Biochemist: The target is bacterial 2-amino-4-hydroxy-6-hydroxymethyldihydropteridine pyrophosphokinase: MRCFLCLGSNVGRREDHIARALSLLNDRGLKIIRSSRLYETKPVEVNDEQENYLNMVVEGSFGGGAFDLLDICREVERSLGRTRPYRHAPRTMDIDILLIEGIEIMDEHLTVPHPLMEERAFVLYPLAEIAPDLILPSGRTASDVKNGMKDDEIVVILDR

The starting design is a 63-residue minibinder: QSERSIKMRMEFFQLLFQLYKAMREERKKKKKEKGEDDDDDGDVASAFLKQFHYFQDLLDALQ

Computed backbone of the complex, before any changes:
């Protein structure tokens, strides 16, 4: 089953959280096909006390079903939420299932394609990098939807 | 994208994950020998994510 996931972290060692999340997902059967660069964005509807988000989108292959994929995503989120920073650090590892090739799900616990994917710059910028021609639920390509967004909401981390 | 190209990409990323795990284990041993905390794991993560993209860019340029 071919899928796209968005990984995000906005607290503590954000790069470390993302690298560990990828490794843990891989241990649980997600085989990576493509990965975007890291994108930094301002958190939506938050005060100045939060760090900017780092986001990455991956295309992967998974041998289980869609709810099995959801289960491993939630397991990895919980595992990384138990990292031992000092007690005041909020810990966020968000893993969203964006799209599963040939699958539409409308369930209480899982909606695929992700209902907000075409409204989120932190999804569209990395998604358009690795899959610019991917047709989204609106019928538009990832590149077209991304190009209609404001650029001042995202800071790209240079790939040196 | 051919199925063979996709399979080669997946095998390549599998090797990078194996390298990443080995780098983390060596860092753990080195920190334990020095009596230091785990606060430098960010360097391993940054290096891994950079390698992740450099090799992906190379593979894309060859296709």
């Amino acid at each position: 089953m071919r899928c796209f996931l968005c990984l995000g972290s906005n607290v503590g060692r954000r790069e470390d959280h993302i690298a560990r999340a990828l490794s843990l997902l891989n241990d649980r059967g997600l085989k990576i096909i493509r990965s975007s660069r890291l994108y930094e964005t301002k958190p939506v509807e938050v005060n100045d006390e939060q760090e900017n988000y780092l986001n990455m989108v991956v295309e992967g292959s998974f041998g289980g079903g869609a709810f099995d994929l959801l289960d491993i995503c939630r397991e990895v989120e919980r595992s990384l939420g138990r990292t031992r920073p000092y007690r005041h650090a909020p810990r966020t590892m968000d893993i969203d299932i964006l799209l599963i090739e040939g699958i539409e799900i409308m369930d209480e616990h899982l909606t695929v394609p992700h209902p907000l994917m075409e409204e989120r710059a932190f999804v569209l910028y990395p998604l358009a990098e690795i899959a610019p021609d991917l047709i989204l639920p609106s019928g538009r390509t990832a590149s077209d939807v991304k190009n209609g967004m404001k650029d001042d909401e995202i800071v790209v981390i240079l790939d040196r | 994208q051919s199925e063979r190209s996709i399979k080669m990409r997946m095998e390549f990323f599998q090797l990078l994950f194996q390298l990443y795990k080995a780098m983390r284990e060596e860092r753990k041993k080195k920190k334990k020998e020095k009596g230091e905390d785990d606060d430098d794991d960010g360097d391993v993560a940054s290096a891994f994510l950079k390698q992740f993209h450099y090799f992906q860019d190379l593979l894309d340029a060859l296709q």

Where does it sit?

Structural biologist: Its two helices cover the target's helix around A19 and L22 and the neighboring strand from K31 to S35, with charged residues around the rim. Nothing here is measured: structures are computed, and each effect is judged from the predicted interface. Each candidate is compared with the template, the best design so far.

Biochemist: Is the F17L candidate affinity-enhancing, affinity-reducing or neutral?

Structural biologist: Neutral, by prediction, so the template stays. In the binder's first helix, F17 lies against target L22, S23, N26 and I32. Leucine loses only I32, suggesting that a smaller hydrophobic side chain can do much of the job.

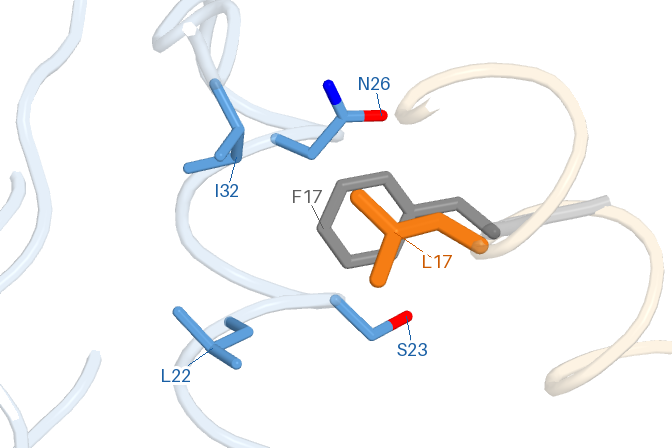
F17L beside target L22, S23, N26 and I32, with the old side chain gray, the new one orange and target residues blue. Dashes in these pictures mark polar contacts in a single prediction; the text follows the consensus of the predictions, so the two can differ.

Biochemist: Does Y20L/S46H/H53M/Q56L increase binding, decrease it or leave it unchanged?

Structural biologist: Predicted binding decreases sharply, and the candidate cannot be placed reliably. In the template, Y20 meets target A19 and S23, S46 grazes E15, H53 rests on R37, and Q56 hydrogen-bonds to the S35 backbone. Leucine cannot make that bond, but these edits share the blame.

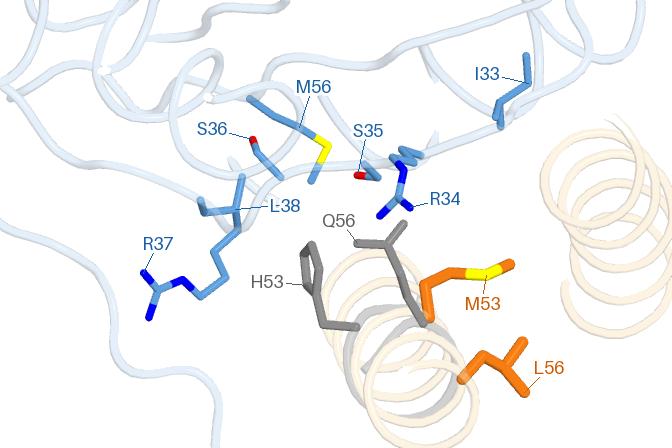
H53M and Q56L overlaid on the template's pose, near target S35, R37 and M56.

Biochemist: Suppose H53F goes in alone. What happens?

Structural biologist: Binding is predicted to improve, and this becomes the template. From the second helix, histidine meets only target R37, whereas phenylalanine also reaches L38 and M56. A nonpolar ring probably suits those hydrophobic side chains better.

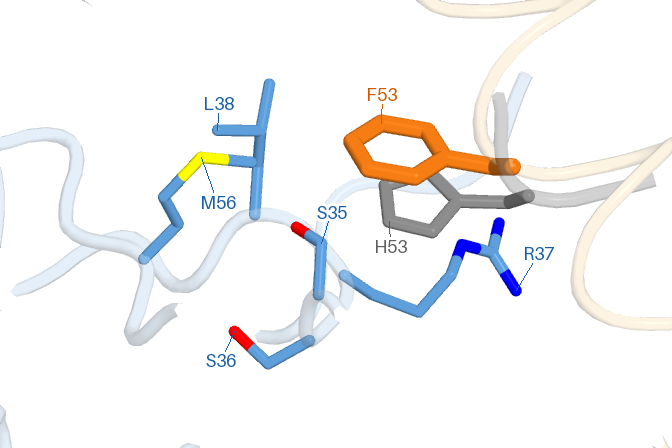
H53F with target R37, L38 and M56.

Biochemist: How does Y20W/D40S affect affinity?

Structural biologist: Predicted affinity decreases, so both are dropped. Tryptophan adds target R20 to tyrosine's partners, A19 and S23. But in the binder's loop, serine gives up D40's contact with target R13, and binder F48 leaves A19. The larger ring may unsettle nearby packing, though either edit could be responsible.

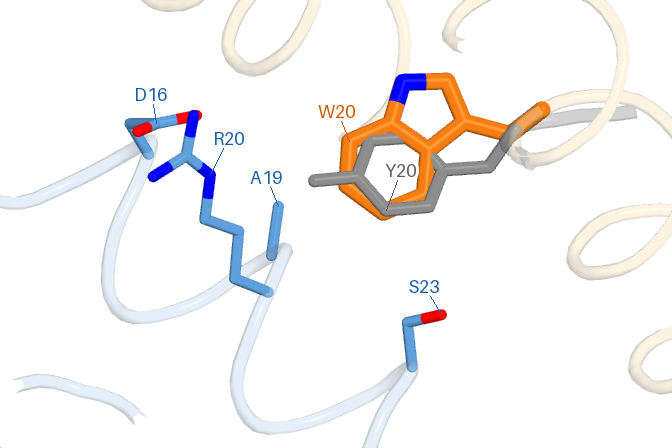
Y20W with target A19, R20 and S23.

Biochemist: How would you classify M10I/F52V?

Structural biologist: As affinity-enhancing in the prediction, and both edits join the template. I10 keeps methionine's contacts with target K31 and I33. F52 lay against target L22 and S35, while valine merely brushes S35. Binder F13 gains target R34, but binder L49 and F53 lose some packing. The contacts don't readily explain the gain.

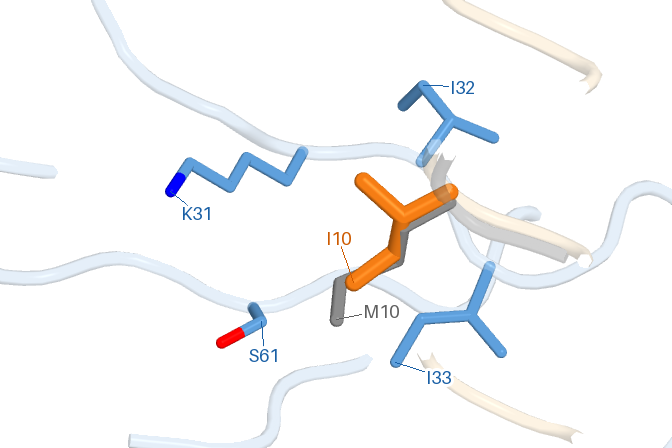
M10I beside target K31, I32 and I33.

Biochemist: Which way does binding go with I10M/D40E/K50I/V52P?

Structural biologist: Steeply down in the prediction, with no dependable placement. The edits alter I10's packing, D40's salt bridge with target R13, and K50's contact with target D159. Proline at 52 is a plausible culprit because it disrupts helices, but it isn't isolated.

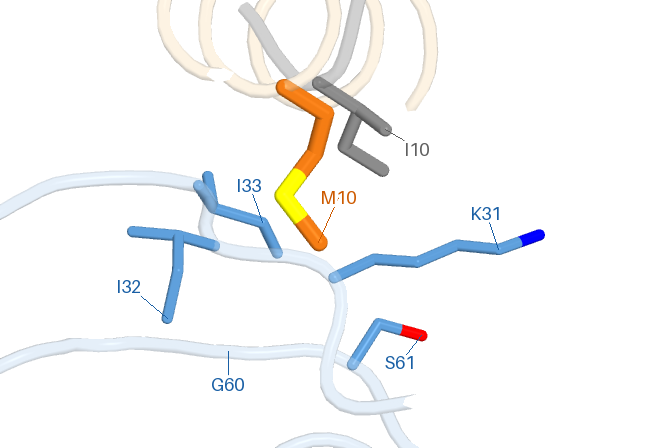
I10M overlaid on the template's pose, near target K31 and I33.

Biochemist: What would Q1M/D41N do?

Structural biologist: Binding is expected to weaken greatly, and the docking becomes uncertain. Binder Q1 has no stable partner, and D41, in the loop, sits near target D16. Removing a like charge might seem helpful, so the old contacts don't account for this.

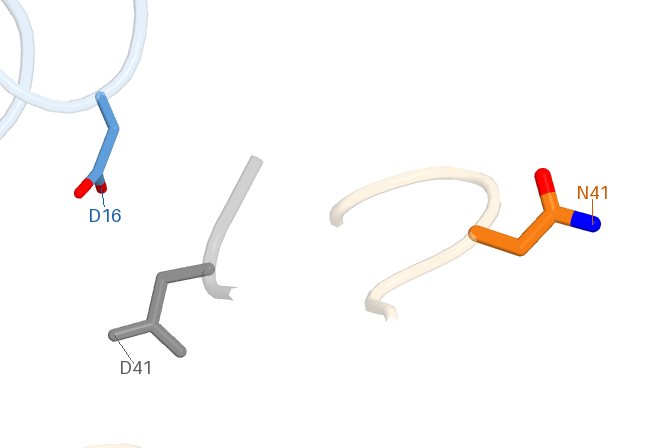
D41N overlaid on the template's pose, beside target D16.

Biochemist: Evaluate F48G/L49F.

Structural biologist: Computed affinity falls far, again without a credible complex. In the second helix, F48 rests on target A19, and L49 just reaches E15, L22, L38 and M56. Glycine removes a ring and tends to destabilize helices, which may matter, but the pair can't be separated.

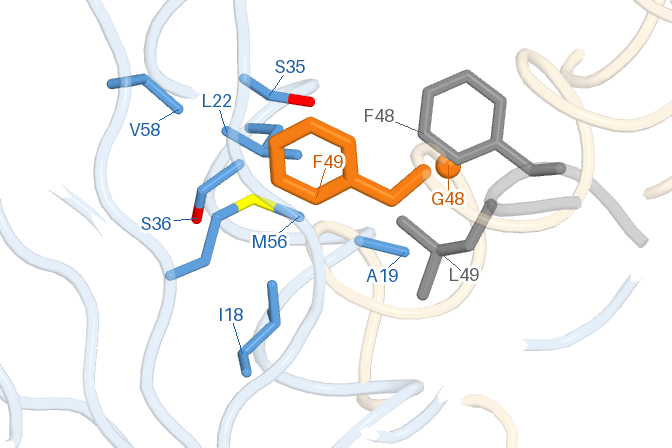
F48G and L49F overlaid on the template's pose, near target A19, L22 and M56.

Biochemist: Which class does I6K fall into?

Structural biologist: Predicted neutral, and it isn't kept. Both side chains lie against target I33 from the first helix. Lysine's hydrocarbon stem can probably stand in for isoleucine while its charge stays in water.

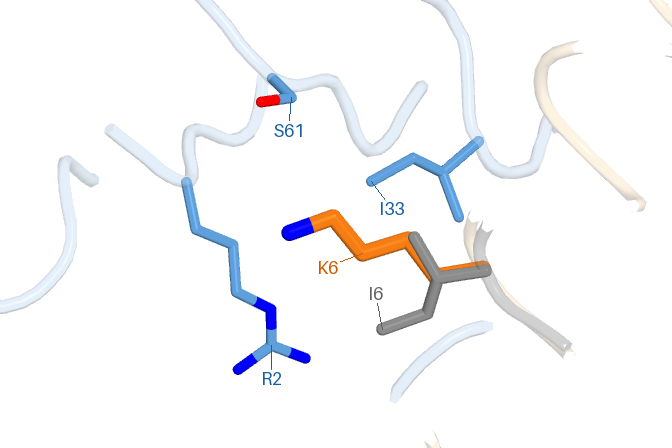
I6K with target R2, I33 and S61.

Biochemist: Is binding increased, decreased or unchanged by Q56L alone?

Structural biologist: Greatly decreased in the prediction, with no trustworthy pose. Binder Q56 hydrogen-bonds to the backbone of target S35. Leucine has no polar group to offer, so that bond probably helps anchor the second helix. This edit might also suffice to explain the earlier loss with Y20L/S46H/H53M/Q56L.

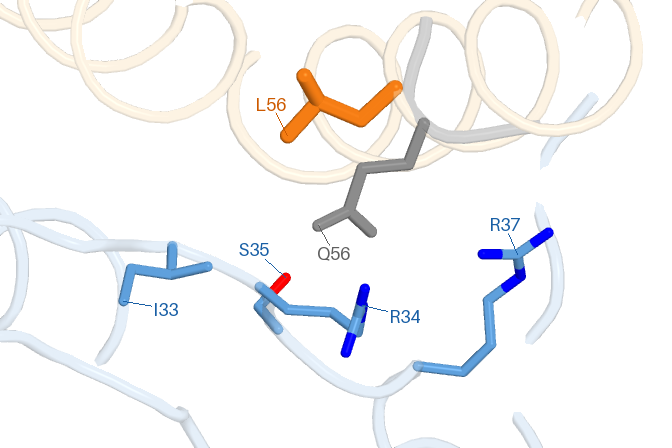
Q56L overlaid on the template's pose, near target R34, S35 and R37.

Biochemist: Suppose we introduce Q1M/K31R/L49F/Q51L.

Structural biologist: Binding is predicted to improve, and all four enter the template. Where L49 only skimmed the surface, phenylalanine settles against target I18, A19, L22, L38 and M56. The previously unengaged first residue now meets target I33 and R34. Binder positions 31 and 51 have no lasting contact before or after. Filling the hydrophobic patch is an attractive explanation, though unproven. Since Q1M and L49F are tolerated here, their earlier partners, D41N and F48G, look more suspect.

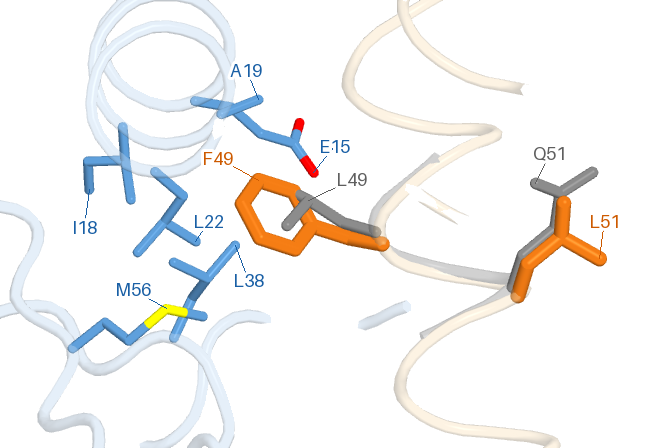
L49F and Q51L, with target I18, A19, L22, L38 and M56.

Biochemist: What is the effect of D39E on affinity?

Structural biologist: None is discernible in the prediction, so D39 stays. This loop residue trades a glancing contact with target R13 for one with D16. The charge is conserved, and the extra length seems to find nothing useful.

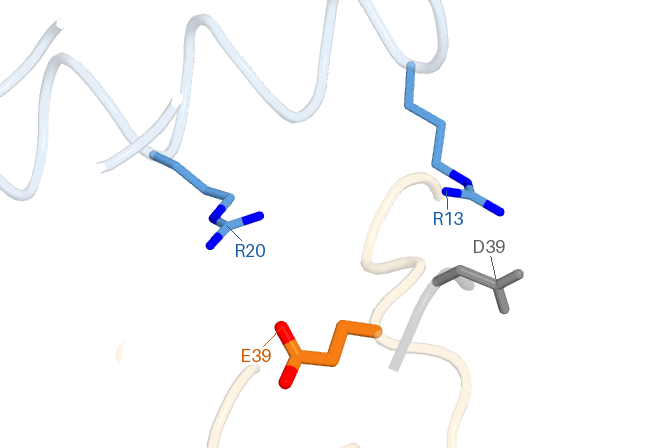
D39E near target R13 and R20.

Biochemist: Classify D40P/A45M/F49I/F53H.

Structural biologist: Strongly affinity-reducing, as modelled. I49 loses phenylalanine's contacts with target L22 and M56. H53 also loses M56, although it hydrogen-bonds to S35 and the S36 backbone. P40 sits more firmly on target R13, M45 trades E15 for A19, and binder Y20 lets go of R20. The new polar contacts may not repay the lost hydrophobic packing, consistent with the earlier H53F result.

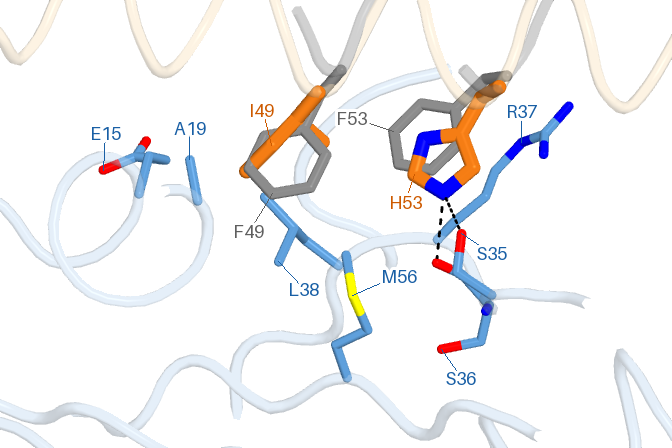
F49I and F53H with target S35, S36, L38 and M56.

Biochemist: Does V52A move binding either way?

Structural biologist: Predicted binding drops severely, and no pose is convincing. Valine only brushes target S35, so direct contact doesn't explain it. Perhaps the binder needs some bulk here to support its own packing.

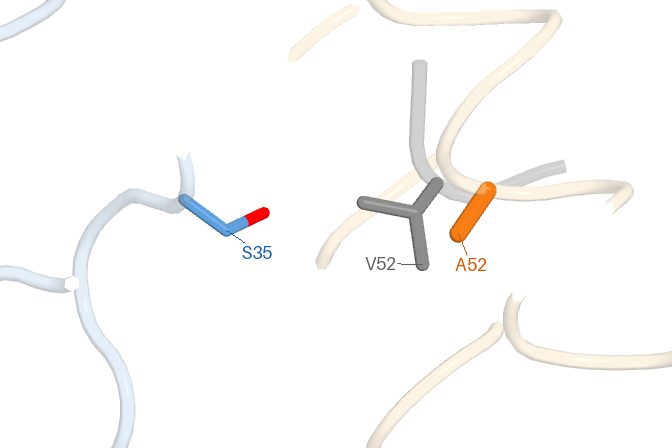
V52A overlaid on the template's pose, beside target S35.

Biochemist: What would happen with G42S?

Structural biologist: Binding should improve, according to the prediction, and serine is carried forward. At the start of the second helix, glycine has no steady partner, and serine only lightly touches target R13 and D16. However, the backbones of binder D39 and D41 gain hydrogen bonds to target R20 and D16, respectively. Serine may steady the adjoining loop, outweighing a new like-charge approach between binder D40 and target D16.

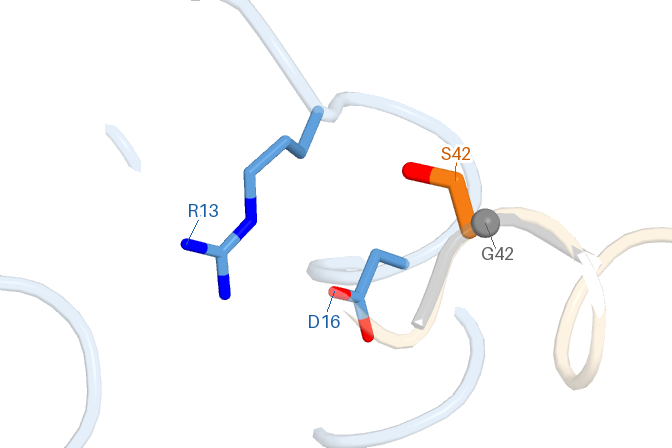
G42S with target R13 and D16.

Biochemist: And the effect of D57E on affinity?

Structural biologist: Little change is predicted, and the template stands. In the second helix, D57's salt bridge with target R37 dwindles to a slight touch, while binder F53 gains target L38. Either that offsets the loss or the bridge contributes little.

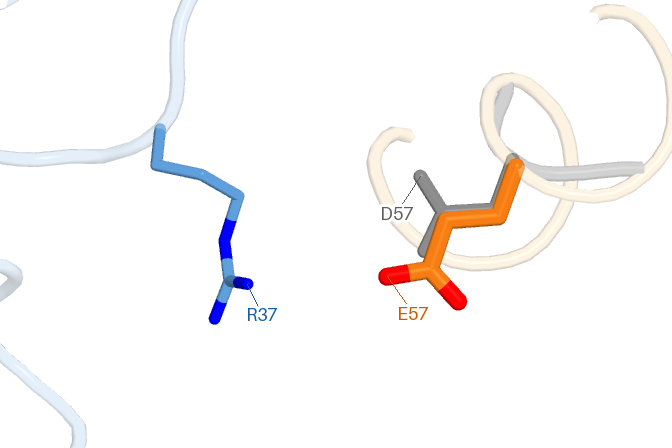
D57E beside target R37.

Biochemist: Is D40P/D60S enhancing, reducing or neutral?

Structural biologist: Affinity-reducing, by prediction. Proline replaces D40's salt bridge to target R13 with a backbone hydrogen bond, and serine gives up D60's bridge to target R34. Binder D39 and D41 also lose their bonds to target R20. Some packing appears elsewhere, but probably too little to replace these charge pairs.

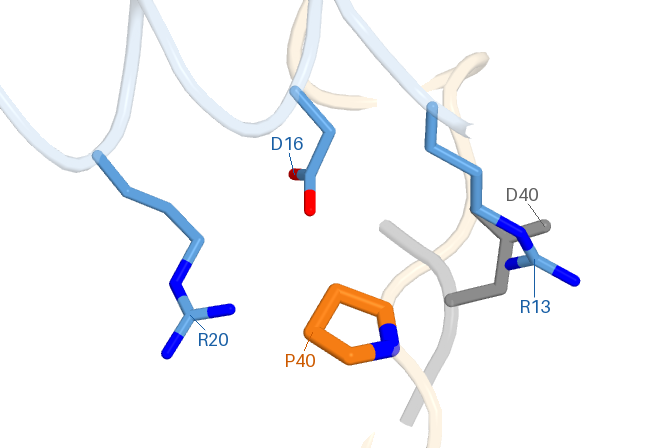
D40P with target R13, D16 and R20.

Biochemist: How does binding respond to Q14D/S42G?

Structural biologist: It decreases in the prediction. In the first helix, D14 keeps glutamine's hydrogen bond to target N26 and adds a salt bridge to target K31. With glycine back, though, binder D39 loses its bond to target R20, and D40 its bridge to R13. That fits serine supporting the loop, but leaves Q14D's own effect unknown.

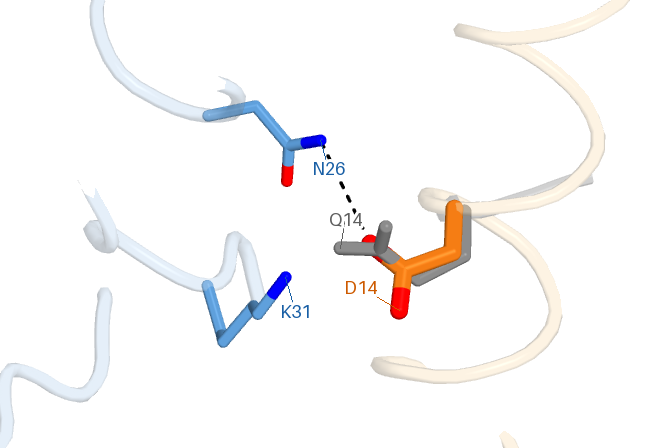
Q14D with target N26 and K31.

Biochemist: Suppose V52I is introduced.

Structural biologist: The prediction shows little change, so valine remains. Isoleucine skims target S35 just as valine does, and binder F48 regains target A19. Both are branched and hydrophobic, and may supply bulk that alanine lacks.

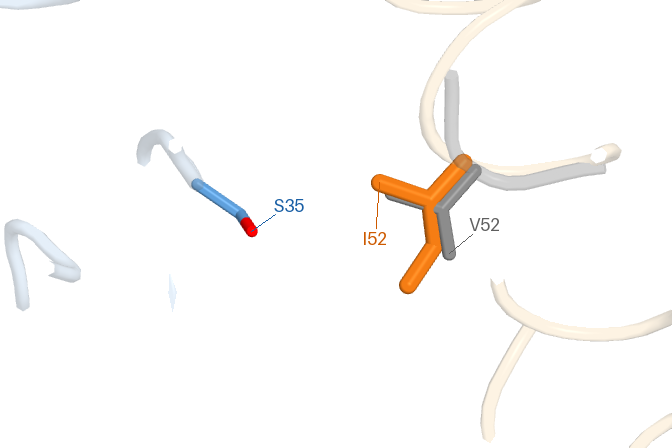
V52I beside target S35.

Biochemist: Which design is best overall?

Structural biologist: The one carrying Q1M/M10I/K31R/G42S/L49F/Q51L/F52V/H53F. Its interface is confidently modelled, and its predicted binding is far better than the starting design's.

Its sequence is: MSERSIKMRIEFFQLLFQLYKAMREERKKKRKEKGEDDDDDSDVASAFFKLVFYFQDLLDALQ

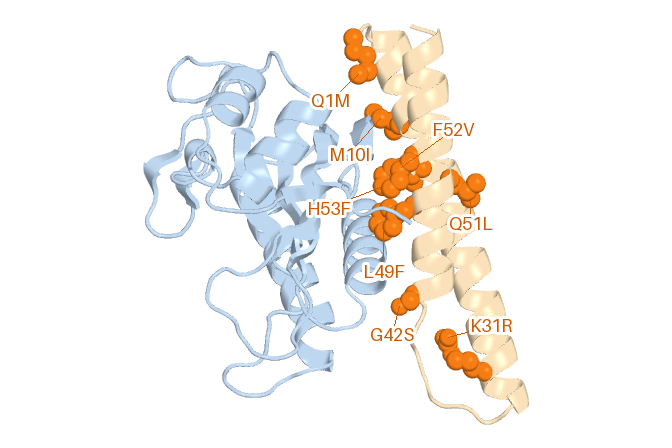
The final complex, with the target pale blue, the binder pale orange and side chains that differ from the start as orange spheres.

Biochemist: What does this target want from a binder?

Structural biologist: The predictions favor a hydrophobic center with polar anchors. Binder F49 covers the patch around target L22, L38 and M56, and F53 adjoins it at R37 and M56, with the clearer individual evidence. In the first helix, I10 and F13 cover the strand around target I33, while F17 and Y20 cover the target's helix. Position 6 tolerates lysine, and 17 leucine.

They also favor Q56 for its bond to the target's S35 backbone, valine or isoleucine at 52, and serine at 42. Acidic residues at 39 to 41 and 60 suit target R13, R20 and R34, although their separate contributions are uncertain.

They argue against leucine at 56 and alanine at 52. With less certainty, since those edits came in combinations, avoid glycine at 48, proline in the second helix, and removing the acids that face the target's arginines.